A lysine flanked by methionine and leucine sits at the tip of a hairpin in the target, a bacterial biotin carboxyl carrier domain-containing protein. In this family, that lysine typically carries biotin. The binder is an antibody Fv. All structures and affinities here are computed predictions, and none comes from an assay.

Target: MVGTFYRRPAPDRPPFVEIGQDVGPDDAVCLVEVMKLFNTIVAGQAGRIVEICVEDATPVAVGQVLVRIDPAD

Starting design: VH: QVQLQQPGAELVMPGASVKLSCKASGYDFTIYPSHWVKQRPGEGLEWIGEILPYIGKTNDNQKFKGKATLTVDKSSSTAYMQLSSLTSEDSAVYYCARDAPSYYPSNALGYWGQGTSVTVSS VL: DIQMTQSPSSLSASLGGKVTITCKASQDIIKFLAWYQHKPGKGPRLLIHYASRLQPGIPSRFSGSGSGRDYSFSISNLEPVDIATYYCLQMYSPGTFGAGTKLELK

The two are predicted to dock like this:
Amino acid sequence: MVGTFYRRPAPDRPPFVEIGQDVGPDDAVCLVEVMKLFNTIVAGQAGRIVEICVEDATPVAVGQVLVRIDPAD
Amino acid sequence: QVQLQQPGAELVMPGASVKLSCKASGYDFTIYPSHWVKQRPGEGLEWIGEILPYIGKTNDNQKFKGKATLTVDKSSSTAYMQLSSLTSEDSAVYYCARDAPSYYPSNALGYWGQGTSVTVSS
Amino acid sequence: DIQMTQSPSSLSASLGGKVTITCKASQDIIKFLAWYQHKPGKGPRLLIHYASRLQPGIPSRFSGSGSGRDYSFSISNLEPVDIATYYCLQMYSPGTFGAGTKLELK
Repeated sequence: MVGTFYRRPAPDRPPFVEIGQDVGPDDAVCLVEVMKLFNTIVAGQAGRIVEICVEDATPVAVGQVLVRIDPAD
Repeated sequence: QVQLQQPGAELVMPGASVKLSCKASGYDFTIYPSHWVKQRPGEGLEWIGEILPYIGKTNDNQKFKGKATLTVDKSSSTAYMQLSSLTSEDSAVYYCARDAPSYYPSNALGYWGQGTSVTVSS
Repeated sequence: DIQMTQSPSSLSASLGGKVTITCKASQDIIKFLAWYQHKPGKGPRLLIHYASRLQPGIPSRFSGSGSGRDYSFSISNLEPVDIATYYCLQMYSPGTFGAGTKLELK
């Protein structure tokens, strides 16, 4: 998918998540704009954020990994 | 627990404007796009546009450019759509909606209001 | 803009039966397609997203499939509560609904 990755909901807000943060499946982790449509992305599983793979406000491609989660026990 | 509350009905005069509200609860209103959808009597659904509440950025169906204006009030967690220069073609039910949770971009509308029926009298 | 051609416009089927509804996009939408149930007096209900993924809480008798431009949606073991109008929606680009399929039981 071709779009733009955003780490935060707005320039003056903290990022959705930080490395080391615990998340549940429905916790928002980023925002992606694809073809002029916004998509708020959730973790999809419980675990800990171990990597944020894309810089804020940068283009992303189809299949590109956005964040990595170490699954909960 | 996610809820989108809309008034049931609005009666308006041709040529006037109306501002429809959609009050959100049960989630962080500022981090999810709000969407608006139109259905004329006996007709199908049309997507009008979306707004990302915190920054106020919109993406709109070109068909509704100049007709519909999307705004938000972050402090009351309320999305608004103003319809201008009303004609009988604008008589419809208008829904607000929010994305279902997804770990990939899909933009599926998982939560819906009950709709506001707008009647433009002649 | 992406056009969505939904077929058929109406269906009549028996309790316990199976129906299939199709949507064809004017261009590849890479599975950015969802299926909705709409009953009078209520907001639409999301059934399936990303072409084939069942929304939590939706019975498994609903299913979807497809890729590229061609998508289908099926209901098996039809029940009276399934009387509704069904819509596809593409959201790869600014959204476009199919025209809808009105389902009635005979």

Numbering is sequential along each chain. Antibody residues are marked heavy or light, and all others are the target's. Each mutant is compared with the working design, the best so far, which changes only where stated.

What happens when light Met91, which rests on Leu37, becomes Val, and light Ser93, which grazes Met35 and Leu37, becomes Ile? Predicted affinity is about the same. Light Ile93 packs on Met35 and heavy Asn107 reaches Leu37, but the shorter light Val91 nearly loses Leu37. The hydrophobic gains and losses may cancel.

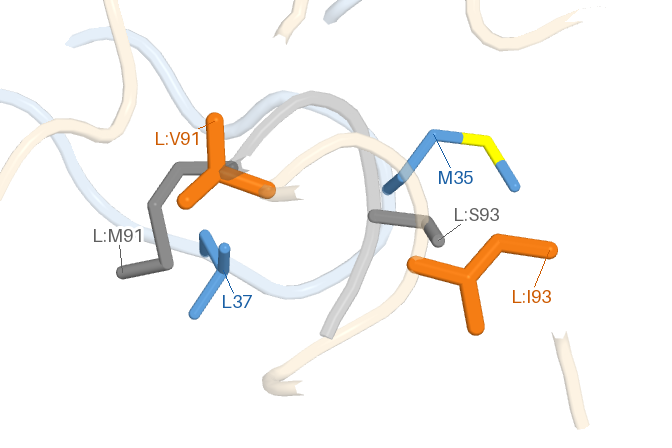
Light Met91 to Val and Ser93 to Ile near Met35 and Leu37, with old side chains gray, new ones orange and target residues blue. Throughout, dashed lines are the polar contacts of just the one model drawn; a bond that most other predictions lack is treated as absent in the text.

Heavy Asn59 packs on Lys36 and hydrogen-bonds to its backbone, while heavy Pro105 lies against Met1, Val32, Val34, Asn39 and Ile41. What follows from heavy Asn59 to Met with heavy Pro105 to Val? Predicted affinity hardly moves. Heavy Met59 trades the hydrogen bond for Leu37 packing, heavy Val105 keeps only Val32 and Ile41, and heavy Ser106 loses its bond to Asn39. New light-chain packing on Val2 may compensate.

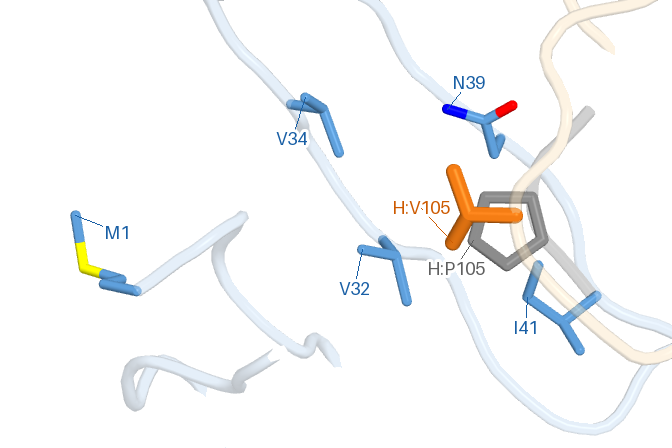
Heavy Pro105 to Val among Met1, Val32, Val34, Asn39 and Ile41.

What about heavy Pro105 to Arg on that same patch, with heavy Asp28, which has no steady contact, to Tyr? Predicted affinity falls sharply, and no reliable pose emerges. A long, charged side chain probably suits this mostly nonpolar patch poorly, though heavy Tyr28 may contribute.

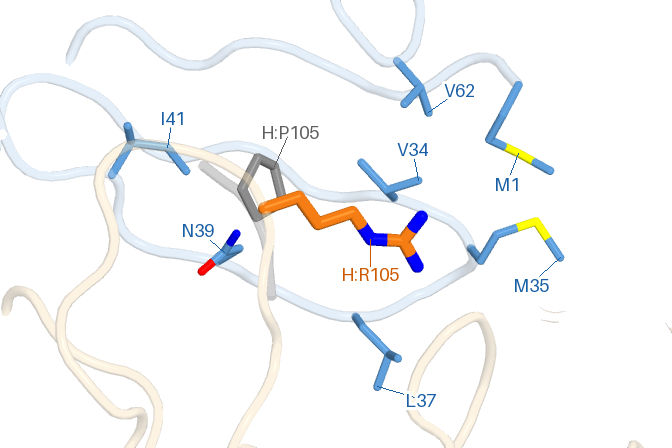
Heavy Pro105 to Arg near Met1, Val34, Asn39 and Ile41.

How do rings fare beside the hairpin, with heavy Asn59 to His at Lys36 and light Ser93 to Phe at the fringe of Met35 and Leu37? Predicted affinity stays level. Heavy His59 keeps the backbone bond and adds Phe38, and light Phe93 packs on Lys36. Heavy Asp99 and Asn107 gain backbone partners at Thr40 and Val34, while heavy Tyr103 leaves Gly44. More contact evidently need not mean tighter predicted binding.

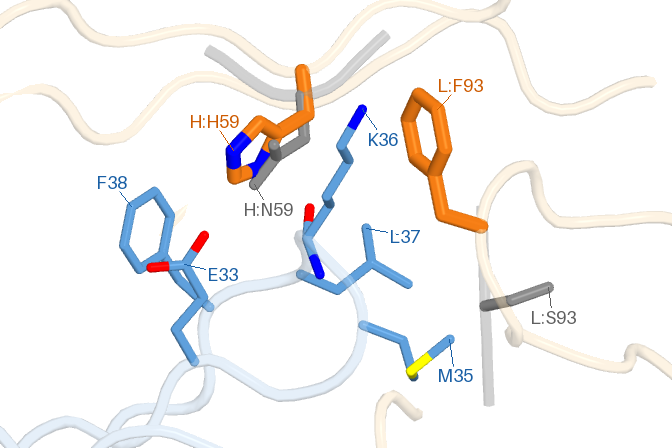
Heavy Asn59 to His and light Ser93 to Phe beside Met35, Lys36, Leu37 and Phe38.

Heavy Pro33 packs on Phe38, and heavy Glu50 touches Leu37 and Phe38, hydrogen-bonding to the latter's backbone. What do heavy Pro33 to Val and heavy Glu50 to Asp do? They leave predicted affinity essentially unchanged. Heavy Val33 still meets Phe38, but the shorter heavy Asp50 loses the bond and only grazes Leu37. Heavy Asn59 now covers Leu37, perhaps making up the difference.

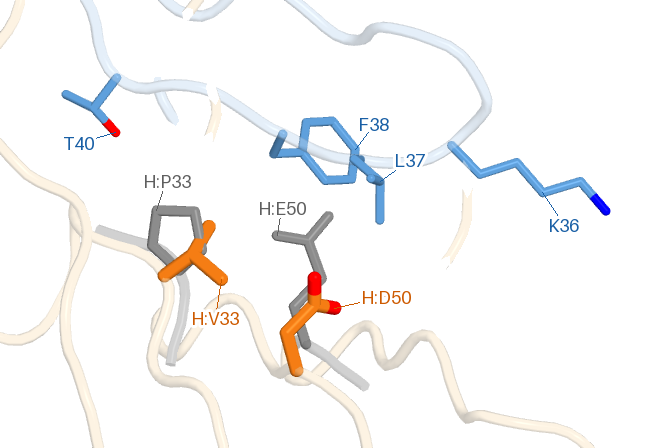
Heavy Pro33 to Val and Glu50 to Asp near Leu37 and Phe38.

What if heavy Tyr103, lying on Gly44, becomes His, and light Phe32, lying on Met1, becomes Met? Predicted affinity holds steady. Heavy His103 keeps Gly44, while light Met32 only brushes Met1 and Asn39. Neither original ring seems essential in this design.

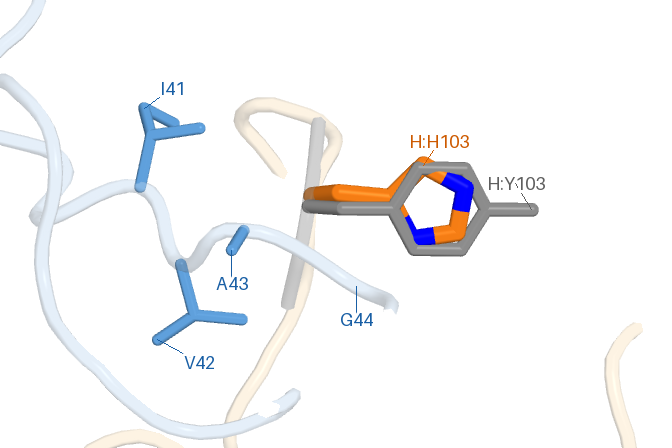
Heavy Tyr103 to His beside Ile41, Val42, Ala43 and Gly44.

In the first heavy loop, Tyr32 packs on the target's Thr40 and Pro33 on its Phe38. What comes of heavy Tyr32 to Gln with heavy Pro33 to Asp? Predicted affinity is far lower, with no dependable pose. Valine was tolerated at heavy 33, so a charge against the Phe38 ring is a plausible cause, as is losing the tyrosine.

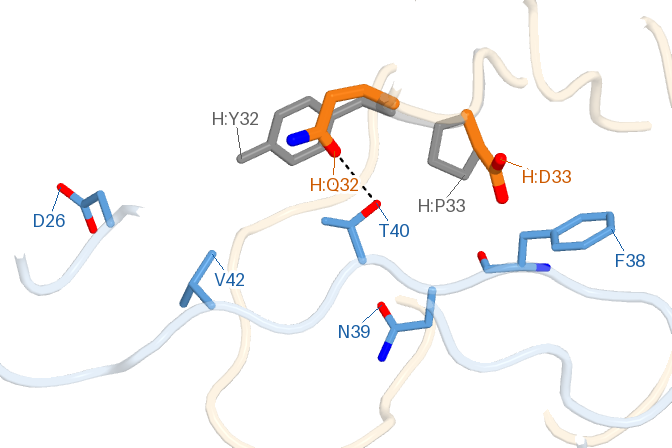
Heavy Tyr32 to Gln and Pro33 to Asp near Phe38 and Thr40.

In the third heavy loop, Pro101 touches the target's Asp26 and Val42, and Tyr103 its Gly44. What is the effect of heavy Pro101 to Ser and heavy Tyr103 to Thr? Predicted affinity rises, and this mutant becomes the working design. Both new side chains barely meet the target, but heavy Asp99 bonds to the Thr40 backbone, and heavy Asn107 bonds to the Val34 backbone and packs on Leu37. Smaller residues may let the loop settle, although these contacts appeared earlier without benefit.

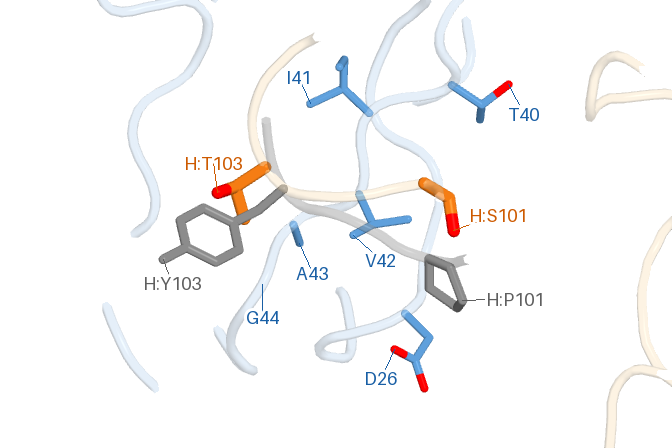
Heavy Pro101 to Ser and Tyr103 to Thr near Asp26, Val42 and Gly44.

Heavy Leu52 packs on Phe38, and heavy Tyr54 packs on Ala10 and Arg13, hydrogen-bonding to the arginine. What if both become Phe? Predicted affinity falls steeply, and the complex cannot be placed with confidence. Phenylalanine lacks the hydroxyl that likely bonds to Arg13, but this pair alone cannot separate the substitutions.

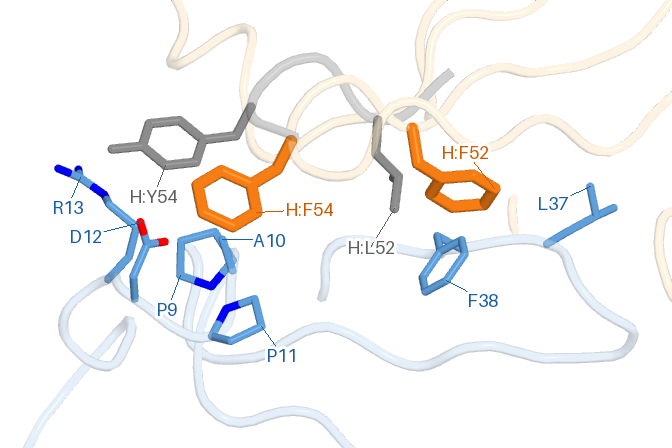
Heavy Leu52 to Phe and Tyr54 to Phe, overlaid on the earlier pose near Ala10, Arg13 and Phe38.

Heavy Asn107 hydrogen-bonds to Val34 and Asn39 and packs on Leu37. How does heavy Asn107 to Trp fare alongside heavy Tyr54 to Ala, opposite Ala10 and Arg13? Predicted affinity is lower, and the pose shifts. Heavy Trp107 spreads from Val32 to Asn39 and makes new backbone bonds, but heavy Pro105 loses Val34 and Asn39, and heavy Ala54 touches only Pro9. Crowding by the indole or loss of Arg13 could explain the fall.

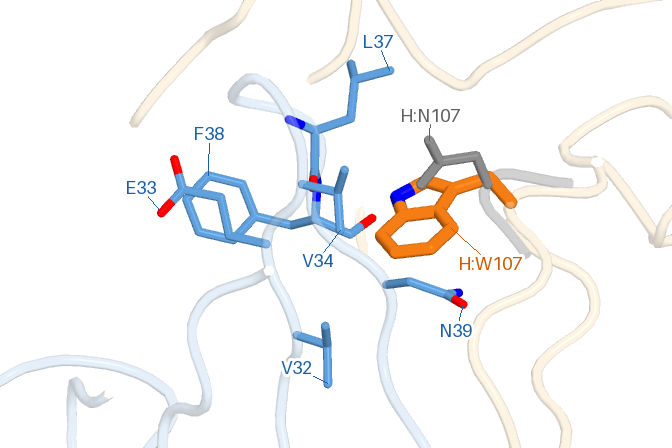
Heavy Asn107 to Trp among Val32, Val34, Leu37, Phe38 and Asn39.

Heavy Ile31 packs on Pro9 and Phe16, and its backbone bonds to Thr40. What results from heavy Ile31 to Gly, with heavy Asn59 to Leu at Lys36? There is a large fall in predicted affinity and no trustworthy pose. Heavy 59 has accepted Met and His, so suspicion leans toward glycine, which removes nonpolar packing and may loosen the loop.

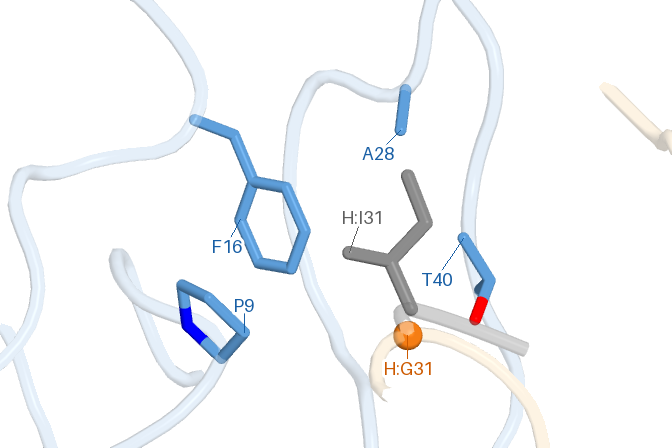
Heavy Ile31 to Gly, overlaid on the earlier pose near Pro9, Phe16 and Thr40.

What about heavy Leu52 to Phe, at Phe38, paired with light Tyr92 to Phe, at Met35? Predicted affinity is much higher, and both substitutions enter the working design. Heavy Phe52 spans Pro9, Leu31 and Phe38, light Phe92 keeps Met35, and heavy Asn59 gives up its Lys36 bond. The larger ring plausibly fills a hydrophobic hollow, though the credit cannot be divided. The earlier loss with heavy Phe52 now points toward its companion, heavy Tyr54 to Phe.

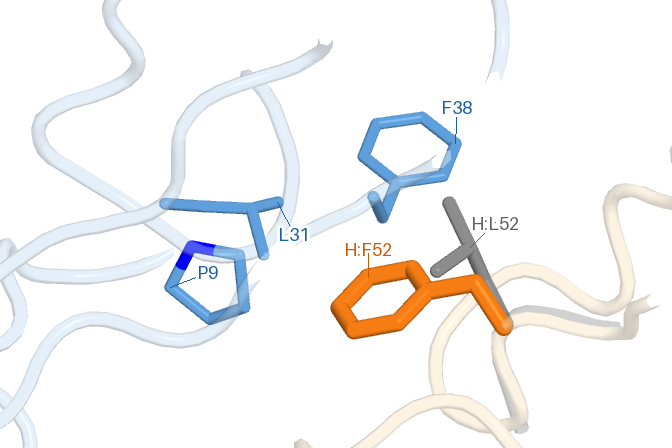
Heavy Leu52 to Phe beside Pro9, Leu31 and Phe38.

Heavy Tyr54 now touches Pro9 as well as Ala10 and Arg13, and heavy Tyr32 still rests on Thr40. What happens with heavy Tyr32 to Glu and heavy Tyr54 to Ile? Predicted affinity falls a long way, leaving the pose uncertain. Isoleucine's side chain cannot bond to Arg13, and glutamate puts charge where a ring packed, so either may be responsible.

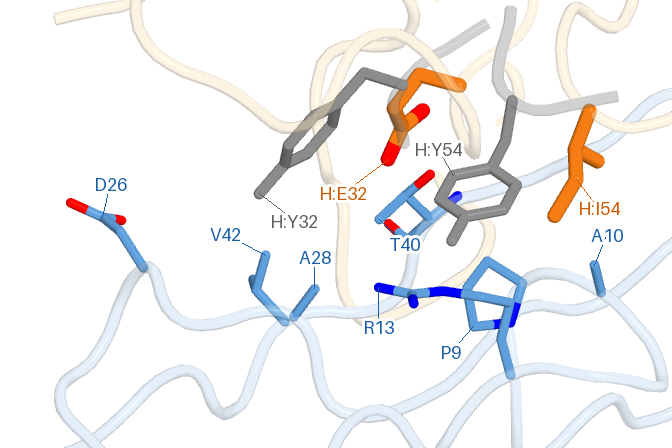
Heavy Tyr32 to Glu and Tyr54 to Ile, overlaid on the earlier pose near Pro9, Arg13 and Thr40.

And heavy Ile31 to Asn, against Pro9 and Phe16, with heavy Tyr54 to Arg, against Pro9, Ala10 and Arg13? The mutant has far lower predicted affinity and no convincing pose. Asparagine is probably too polar for its neighbours, and the new arginine may repel Arg13.

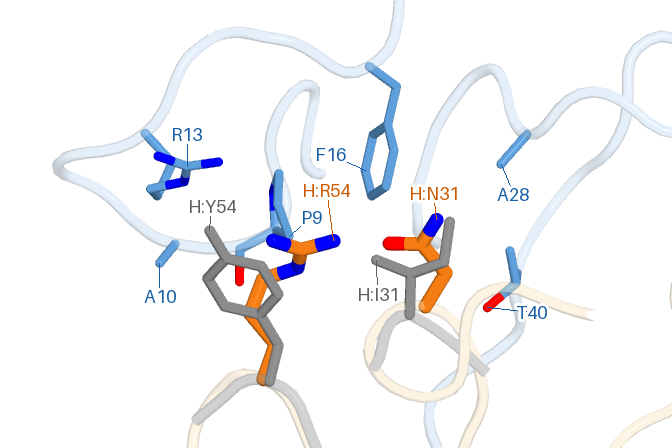
Heavy Ile31 to Asn and Tyr54 to Arg, overlaid on the earlier pose near Pro9, Arg13 and Phe16.

Neither light Ile30 nor light Tyr50 touches the target steadily. What follows from light Ile30 to Ala and light Tyr50 to Trp? Predicted affinity falls heavily, and no pose is well supported. The contacts do not explain this, though an indirect effect on loop shape is possible.

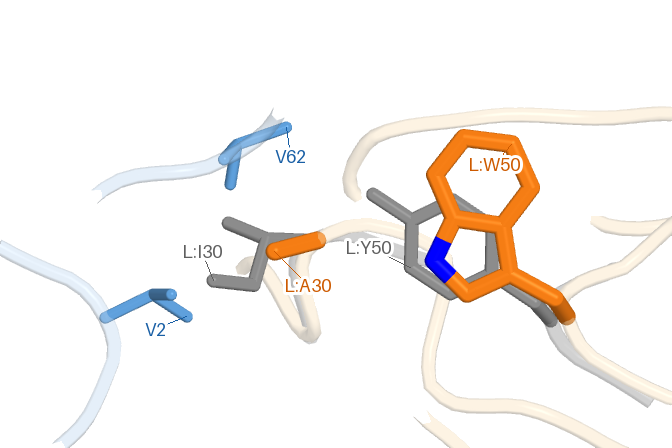
Light Ile30 to Ala and Tyr50 to Trp, overlaid on the earlier pose near Val2 and Val62.

Heavy Tyr104 skims Ile41 and Val62, and light Phe32 now packs on Val2 and Val34. What do heavy Tyr104 to Gln and light Phe32 to Ala bring? Predicted affinity is much lower, without a credible pose. Alanine is likely too small to cover the valines, and the tyrosine may have braced its own loop.

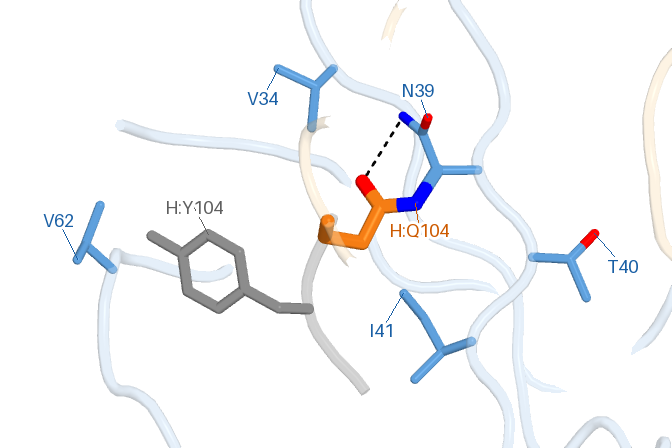
Heavy Tyr104 to Gln near Ile41 and Val62.

What if heavy Ser101, grazing Thr40 and Val42, becomes Thr, while light Phe92, on Met35, returns to Tyr? Predicted affinity falls sharply, and the pose is unresolved. Contacts offer little explanation for such small changes. Threonine's branch may strain the loop, or light Phe92 may matter more than its contact suggests.

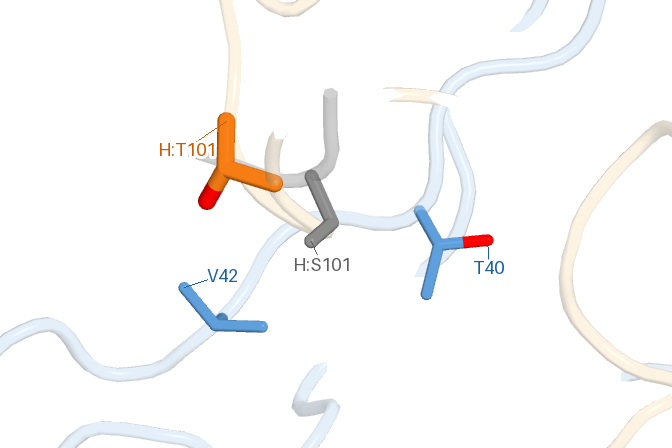
Heavy Ser101 to Thr, overlaid on the earlier pose beside Thr40 and Val42.

Heavy Glu50 packs on Leu37 and bonds to the Phe38 backbone. How does heavy Glu50 to Met fare with light Phe32 to Leu, at Val2 and Val34? Predicted affinity is far lower, and no firm pose forms. Aspartate lost that bond harmlessly, so the acidic group itself may matter, or leucine may cover the valines poorly.

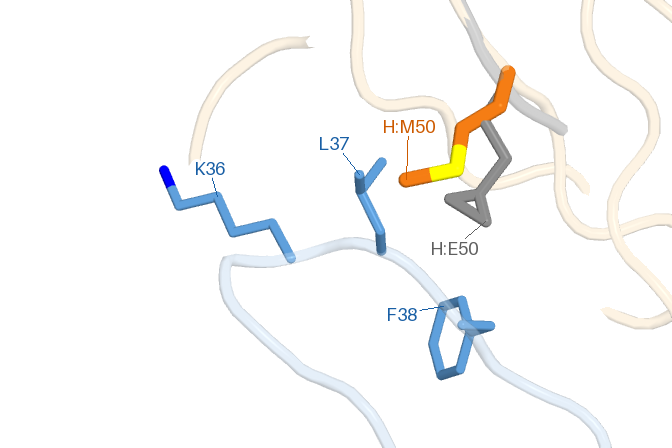
Heavy Glu50 to Met, overlaid on the earlier pose near Lys36, Leu37 and Phe38.

The best design overall carries heavy Leu52 to Phe, heavy Pro101 to Ser, heavy Tyr103 to Thr and light Tyr92 to Phe. Its predicted affinity is far higher than the starting design's, and its interface is modelled with moderate confidence.

Final design: VH: QVQLQQPGAELVMPGASVKLSCKASGYDFTIYPSHWVKQRPGEGLEWIGEIFPYIGKTNDNQKFKGKATLTVDKSSSTAYMQLSSLTSEDSAVYYCARDASSTYPSNALGYWGQGTSVTVSS VL: DIQMTQSPSSLSASLGGKVTITCKASQDIIKFLAWYQHKPGKGPRLLIHYASRLQPGIPSRFSGSGSGRDYSFSISNLEPVDIATYYCLQMFSPGTFGAGTKLELK

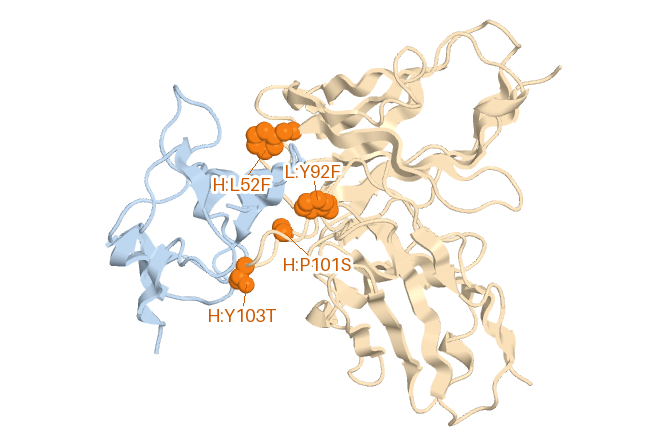
The final complex, with the target pale blue, the binder pale orange and side chains that differ from the start as orange spheres.

The predictions favor nonpolar cover around the hairpin: heavy Phe52 and Pro33 at Phe38, heavy Trp47 and light Met91 at Leu37, light Phe92 at Met35, and light Phe32 and heavy Pro105 at Val34. Heavy Ile31 extends that cover to Pro9 and Phe16, and heavy Tyr32 to Thr40. Polar groups belong where they find partners: heavy Tyr54 with Arg13, heavy Lys57 with Glu33, heavy Glu50 with the Phe38 backbone, and heavy Asp99, Ser102, Ser106 and Asn107 along the strand from Asn39 to Val42. Small polar residues suit heavy 101 and 103, while heavy 59 and light 93 tolerate some variety.

Because substitutions came in pairs, the warnings are inferences. The predictions argue against charge at heavy 32, 33 or 105, replacing heavy Tyr54 or Ile31, adding bulk at heavy 107, shrinking light Phe32 to Ala or Leu, and assuming that a residue with little target contact is free to change.